Researcher: The target is a PepSY domain-containing protein from Cyanophyceae, possibly just one domain of it, and the binder is a nanobody.

Target sequence: MESSVKNLPKIDVRAAVGLAQKYFNNLQDMIDSSIQSLRLEEVELSEDKQFWLITLGFDCVNSNNPLQEVPQYDREYKIFKINAETGEVESMKIREF

Starting nanobody: QVQLQESGGGLVQAGGSLRLSCAASGRTDSIFLMGWFRQAPGKEREFVAAVIVRTGSTYNADSVKGRFTISRDNAKNTVSLQMNSLKPEDTAVYYCAALGSDLDDNQLIDYWGQGTQVTVSS

The predicted pose of the binder on its target:
Amino acid sequence: MESSVKNLPKIDVRAAVGLAQKYFNNLQDMIDSSIQSLRLEEVELSEDKQFWLITLGFDCVNSNNPLQEVPQYDREYKIFKINAETGEVESMKIREF
Amino acid sequence: QVQLQESGGGLVQAGGSLRLSCAASGRTDSIFLMGWFRQAPGKEREFVAAVIVRTGSTYNADSVKGRFTISRDNAKNTVSLQMNSLKPEDTAVYYCAALGSDLDDNQLIDYWGQGTQVTVSS
């Protein structure tokens, strides 16, 4: 008899968020900016359930006009494409709304 | 901290309907997702339904698909579970749950309500 409970990905949502965060943190030195307010913003499992699409948001110091005396922070977003079976982060891209 | 308070449980005859509500208070802007789990006596807690707060996307367990509908009232930080065509097998304690969005501590935080009893008589 057929089962309707299959098609759960090996990597669940909690693990996918952790992988995205780990990937992001490993690149943090390269960004050379103060990051704060890191938050889970969006989660999507692709229609074929092959990939998690994880959006993280954070505040980043604006590399703005040097005449400004007070640092400003802009909200930036990154979307991570994560293989739902293996956990490999296949891409990290800027997301704009 | 987030606090969750369920209401709306009770006794209902098979085929009937109930509407459960869960009100969130505290730091509700840190909630990513809200939903319902249930636990029948002698069984493990099981997922029922969830809604992602920002997008409104909903998910239902197969066992309740087509019968239960989760919805969110944006103005009240409240999620509801409309339970139709109830069966004796739906008898359980129903728990509201929430998943936080903050990652500052490298960990997603779960929040749970106290539970509300639903009893479906035949």

Where is the site?

Modeller: It spans target helix residues, including V13, R14, V17 and Q21, and the neighbouring L38 to L45 stretch, which is mostly strand. Numbering runs sequentially along each chain, without an antibody scheme. Every structure and every effect on binding here is a computational prediction, not a measurement.

Researcher: Taking the starting nanobody as the current lead, what does V to A at position 53 do?

Modeller: The variant ranks about the same. Neither side chain at this CDR2 position makes steady contact with the target, so the lead stays.

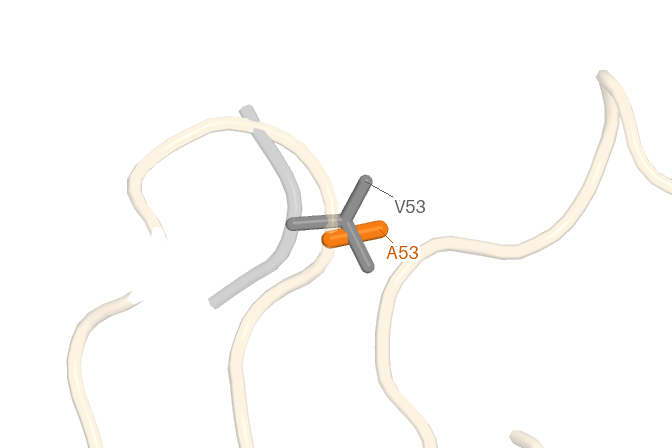
V to A at position 53, with no target residue near enough to draw; close-ups show old side chains in gray, new ones in orange and target residues in blue. Only one of the repeated predictions is pictured each time, with dashes for its possible hydrogen bonds; the text goes by what most predictions agree on, which may be fewer bonds.

Researcher: What about F to Y at position 32, L to Y at 99, L to W at 103 and D to S at 110?

Modeller: That is a poorer predicted binder. In the lead, F32 of CDR1 rests against target L40, E42 and V43. In CDR3, L103 lies against target V17, Q21, L38 and L40, while D110 forms a salt bridge with target R14. The variant has no reliable placement, and no single replacement can be blamed.

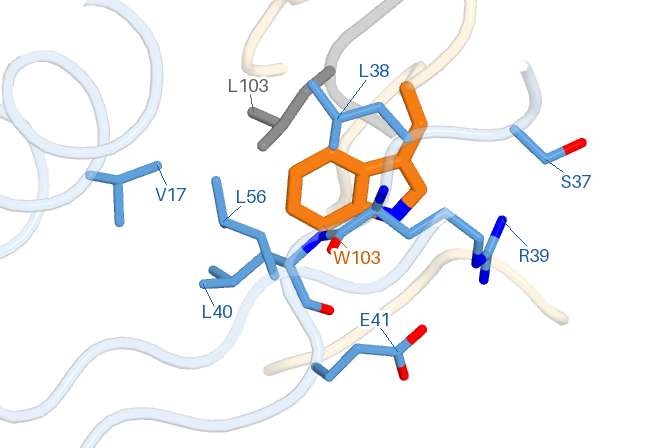
L to W at position 103, overlaid on the earlier pose near target V17, L38 and L40.

Researcher: And L to Y at position 99 alone?

Modeller: It is expected to hurt. L99 only grazes target R14, and with tyrosine the binding position becomes uncertain. A larger ring may be hard to fit, but so faint a contact explains little.

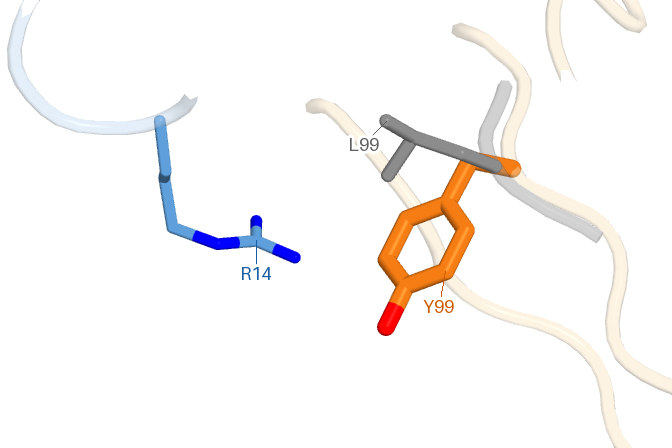
L to Y at position 99, overlaid on the earlier pose beside target R14.

Researcher: Take F to V at position 32, I to F at 52, S to Y at 101 and D to W at 102.

Modeller: Together they are predicted to destabilize the complex. The lead's S101 hydrogen-bonds to target R39 and pairs backbones with target L40, while I52 and D102 only brush the target. The variant removes the ring at 32 and adds bulk elsewhere. Either could matter, and no dependable arrangement emerges.

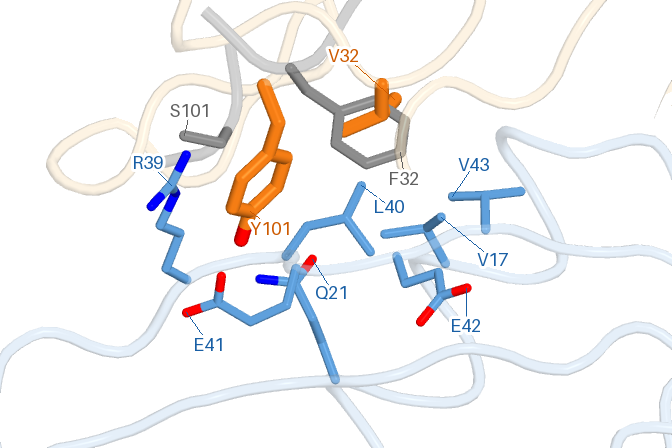
S to Y at position 101 and F to V at 32, with target R39 through V43.

Researcher: How does D to Y at position 110 fare?

Modeller: It ranks lower, with no clear docking position. Aspartate's negative charge complements target R14, and neutral tyrosine cannot form that salt bridge, which is the likely cost.

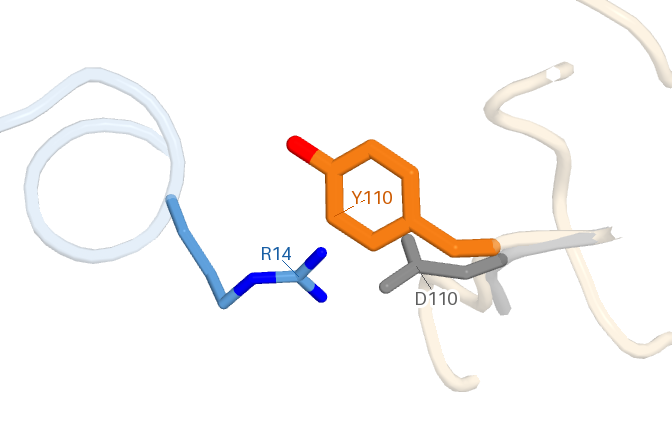
D to Y at position 110, overlaid on the earlier pose beside target R14.

Researcher: Suppose we combine F to L at position 32 with D to P at 110.

Modeller: The pair is predicted to impair binding. Leucine gives up the flat ring against the target strand, and proline removes the charge facing target R14 while constraining the backbone. The variant cannot be placed reliably, and the two effects cannot be separated.

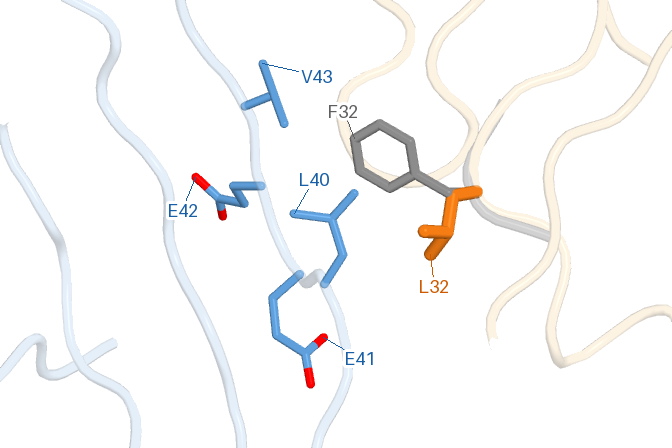
F to L at position 32, overlaid on the earlier pose near target L40 through V43.

Researcher: What happens with S to V at position 101?

Modeller: This is a poorer predicted binder, and its placement is uncertain. Valine lacks the hydroxyl that can bond to target R39. Its branched side chain may also crowd the spot where the binder's backbone meets target L40.

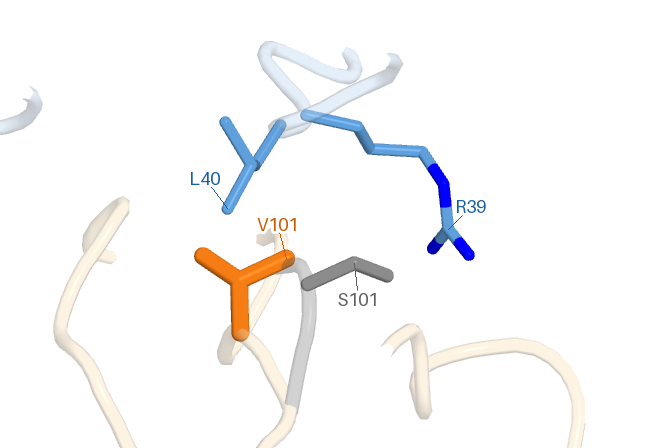
S to V at position 101, overlaid on the earlier pose beside target R39 and L40.

Researcher: Consider R to K at position 54, L to F at 99, S to R at 101 and D to F at 102.

Modeller: The set is expected to hurt. R54 in CDR2 forms a salt bridge with target E42, and lysine at least keeps the charge. Arginine at 101, however, would put a long, positive side chain near target R39. Without a trustworthy pose, that is only one possible cause.

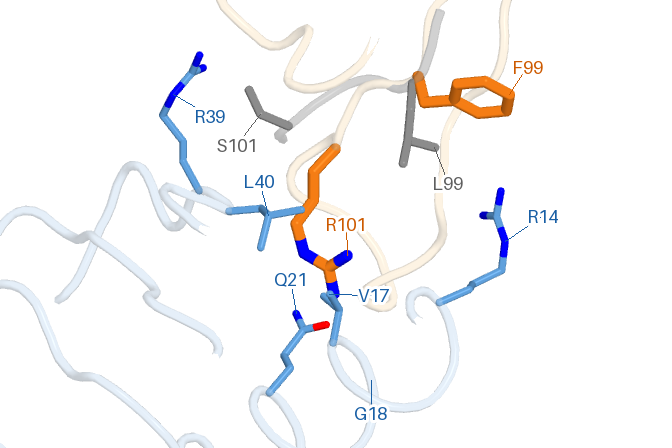
S to R at position 101 and L to F at 99, overlaid on the earlier pose near target R14, R39 and L40.

Researcher: What of F to R at position 32, D to V at 102, L to E at 103 and D to N at 110?

Modeller: The variant ranks lower and finds no settled position. Charges replace the hydrophobic side chains at 32 and 103, both of which touch target L40, and the partner of target R14 becomes neutral. Any of these could contribute.

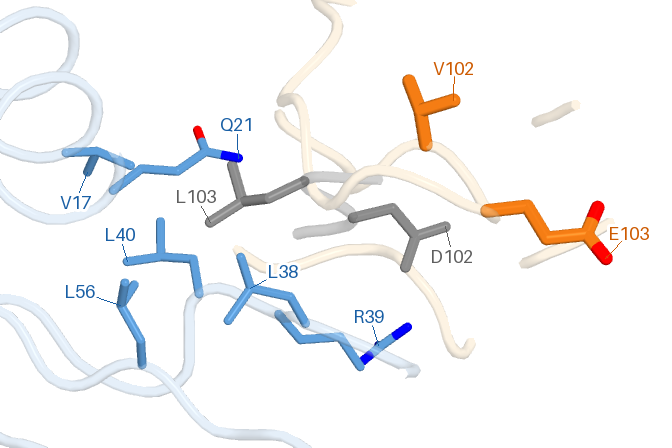
L to E at position 103 and D to V at 102, overlaid on the earlier pose near target L38, R39 and L40.

Researcher: And S to F at position 101?

Modeller: Phenylalanine is predicted to destabilize the complex, again leaving the pose in doubt. Taken with valine, it suggests there is little room beside the backbone hydrogen bond to target L40.

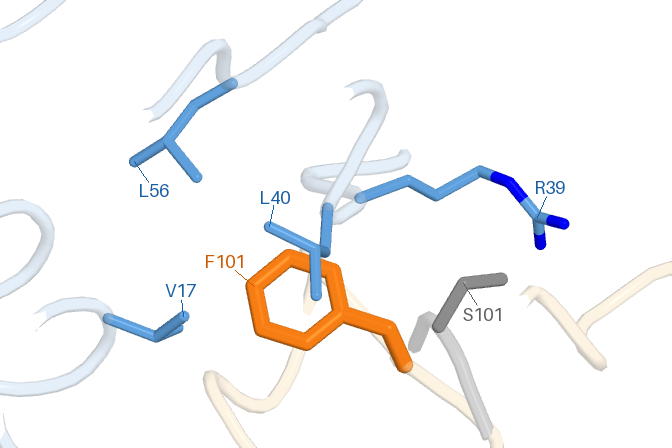
S to F at position 101, overlaid on the earlier pose near target R39 and L40.

Researcher: What does F to Y at position 32 do by itself?

Modeller: It is a far better predicted binder and becomes the current lead. Y32 keeps the ring's contacts with target L40, E42 and V43, adds target E41, and hydrogen-bonds to the backbone of target V43.

The pose also shifts. Binder L33 now meets target V13, and framework residues F37 and F47 reach target R14 and D12, respectively. Meanwhile, binder R54 loses its salt bridge, D29 its hydrogen bond to target R39, and L103 its contact with target V17. The gain may owe as much to this new seating as to the hydroxyl.

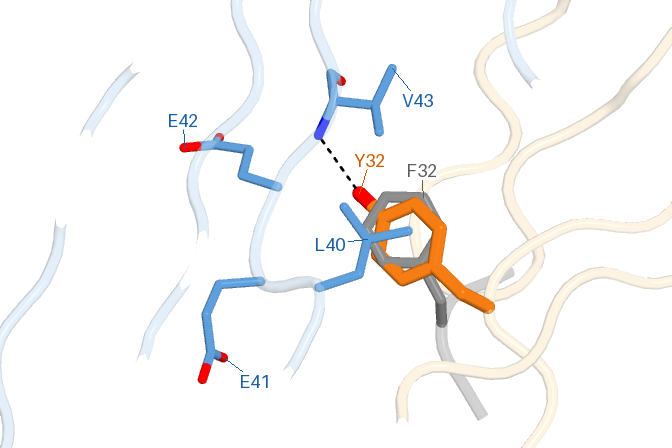
F to Y at position 32, with target L40 through V43.

Researcher: From that lead, what about Y to I at position 32, Y to F at 59, S to R at 101 and L to Y at 108?

Modeller: This variant ranks far lower, with no dependable placement. The lead's Y59 in CDR2 rests on target L45 and W52, and its L108 on target R14, V17 and G18. Losing the ring at 32 or crowding 101 or 108 could each be responsible.

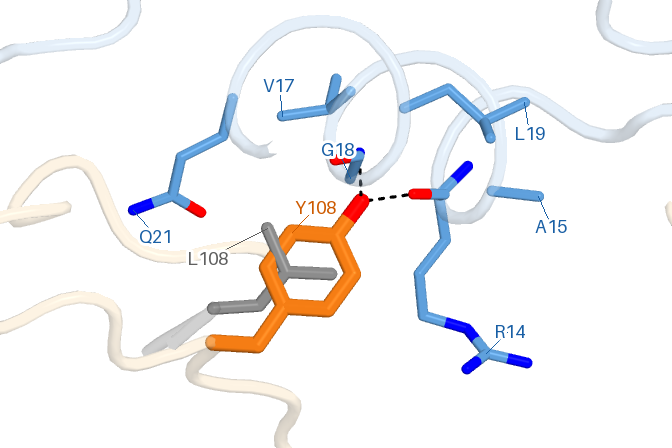
L to Y at position 108, with target R14, V17, G18 and Q21.

Researcher: How about Y to P at position 32 with L to M at 33?

Modeller: They are predicted to impair binding severely. M33 still touches target V13, but P32 keeps only target L40 and V43, without the hydrogen bond. The pose shifts, binder F37 and F47 lose contacts, and binder R27 comes close to the similarly charged target R39. The missing ring is a plausible cause, though it is not isolated.

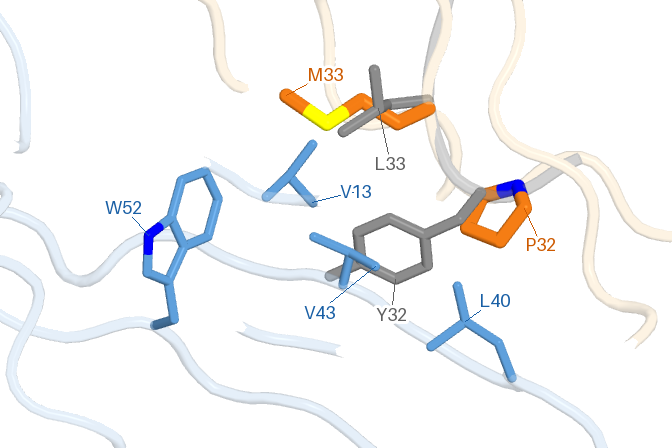
Y to P at position 32 and L to M at 33 near target V13, L40 and V43, with the old binder overlaid on the new pose.

Researcher: Take Y to F at position 32 with G to P at 100.

Modeller: The combination is expected to help, and it becomes the current lead. F32 covers target L40 through V43 without tyrosine's hydrogen bond, so that bond appears dispensable. G100 has no steady contact, and P100 only skims target L40. Binder L103 regains target V17, while L108 loses it.

With 32 restored, this lead differs from the start only by P100. Proline may stiffen CDR3 in a useful shape, since its direct contact explains little.

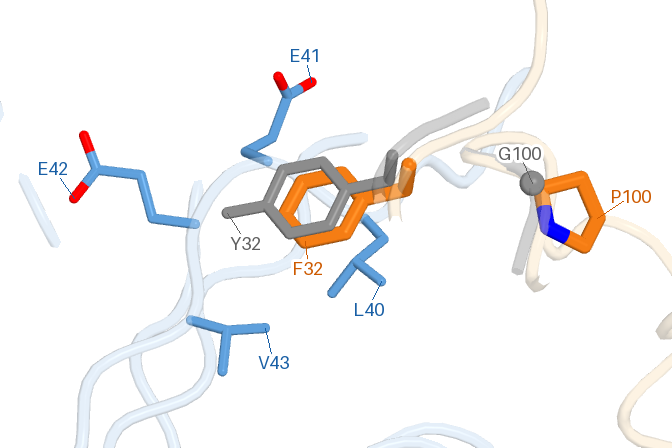
Y to F at position 32 and G to P at 100, with target L40 through V43.

Researcher: What comes of F to Q at position 32, L to T at 103, L to Q at 108 and D to Y at 110?

Modeller: The result is a much poorer predicted binder that cannot be positioned reliably. Polar side chains replace hydrophobic ones lying against the target's strand and helix, and the salt bridge to target R14 can no longer form. Their shares of the loss are unknown.

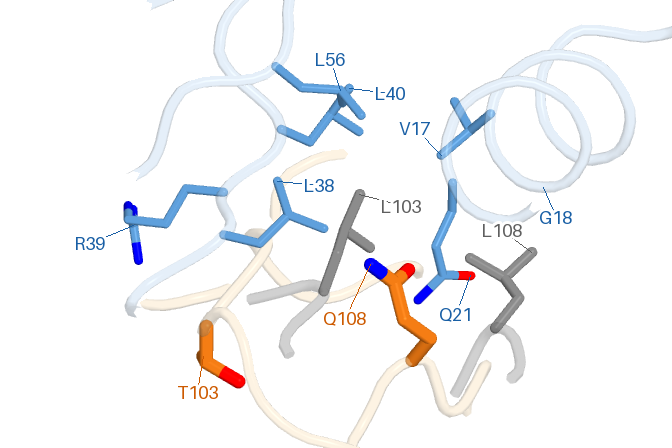
L to T at position 103 and L to Q at 108, overlaid on the earlier pose near target V17, Q21 and L40.

Researcher: And R to G at position 54, L to N at 99, D to I at 102 and L to Y at 103?

Modeller: These are expected to hurt badly. In this lead, R54 and D102 make only glancing contact, whereas L99 and L103 both lie against target V17. Adding polar groups to that hydrophobic patch may be costly, but there is no credible pose to confirm it.

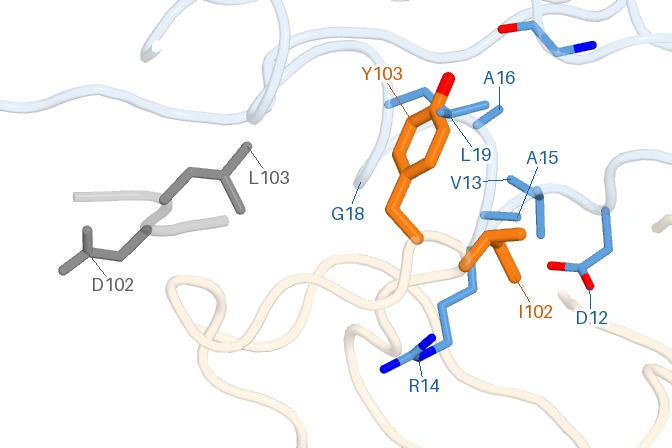
L to Y at position 103 and D to I at 102, overlaid on the earlier pose, with target R14, A15 and G18 among the residues drawn.

Researcher: Consider F to P at position 32 with N to L at 106.

Modeller: The pair is predicted to destabilize the complex greatly, leaving its geometry unresolved. Binder N106 only brushes target N25, so the ring at 32 is the more obvious loss, although leucine could contribute.

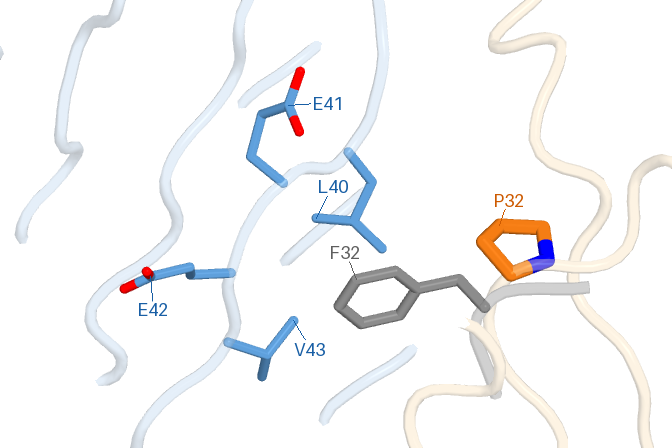
F to P at position 32, with target L40 through V43.

Researcher: What about Y to I at position 59 and D to N at 102?

Modeller: Predicted binding is essentially unchanged, so the lead stays. I59 keeps target W52 but loses target L45, and N102 skims target L38 and R39 just as aspartate does. Binder D62 gains a salt bridge with target K49, which may offset the lost packing.

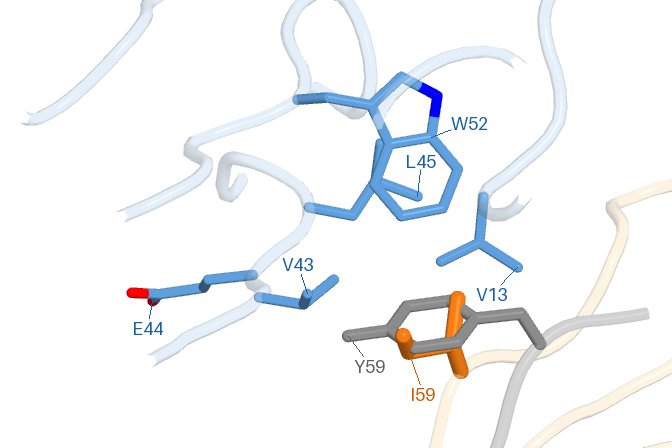
Y to I at position 59, with target L45 and W52.

Researcher: How do S to A at position 101, L to F at 103, N to G at 106 and I to H at 109 fare?

Modeller: They are predicted to improve binding, making this the current lead. A101 is small and keeps the backbone bond to target L40. F103 keeps the backbone bond to target L38 and extends its packing to target R39 and L56, giving up target V17 and a hydrogen bond to target Q21. The backbone of G106 bonds to target N25, while position 109 still makes no steady contact. The ring may fill the space between helix and strand better, but no replacement earns the credit alone.

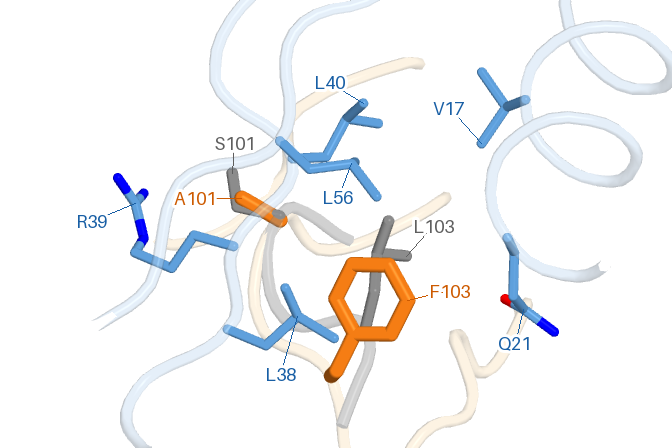
L to F at position 103 and S to A at 101, with target Q21, L38, R39, L40 and L56.

Researcher: Which design is best overall?

Modeller: That one. It carries P100, A101, F103, G106 and H109, and is a far better predicted binder than the start, with a confidently modelled interface.

Final nanobody: QVQLQESGGGLVQAGGSLRLSCAASGRTDSIFLMGWFRQAPGKEREFVAAVIVRTGSTYNADSVKGRFTISRDNAKNTVSLQMNSLKPEDTAVYYCAALPADFDDGQLHDYWGQGTQVTVSS

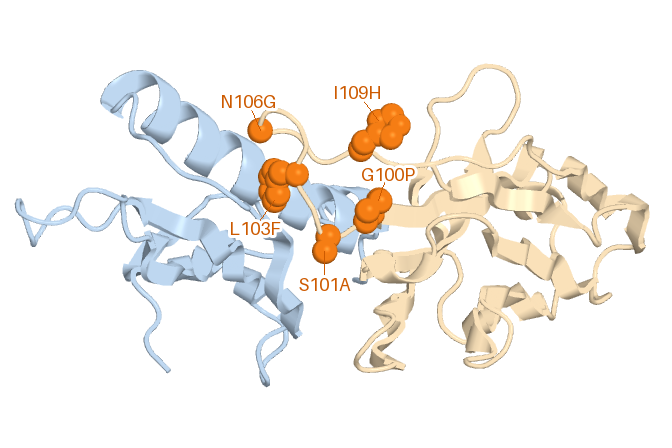
The whole final complex, with the target in pale blue, the binder in pale orange and side chains that differ from the start as orange spheres.

Researcher: So what does this target want from a binder?

Modeller: The predictions favor an aromatic ring, F or Y, at binder position 32, lying across target L40 to V43. They favor a CDR3 that pairs backbones with target L38 and L40, with proline at 100, a small residue at 101 and a hydrophobic L or F at 103. An aspartate at 110 complements target R14. Binder L33, F37, F47 and Y59 extend the packing around target V13, R14 and W52, and binder residues 106 to 108 hydrogen-bond to target Q21 and N25.

The clearest things to avoid are branched or bulky side chains at 101 and tyrosine at 99 or 110. Non-aromatic residues at 32, and W, Y or polar residues at 103, also accompany poorer predicted binding, though only in combination with other replacements.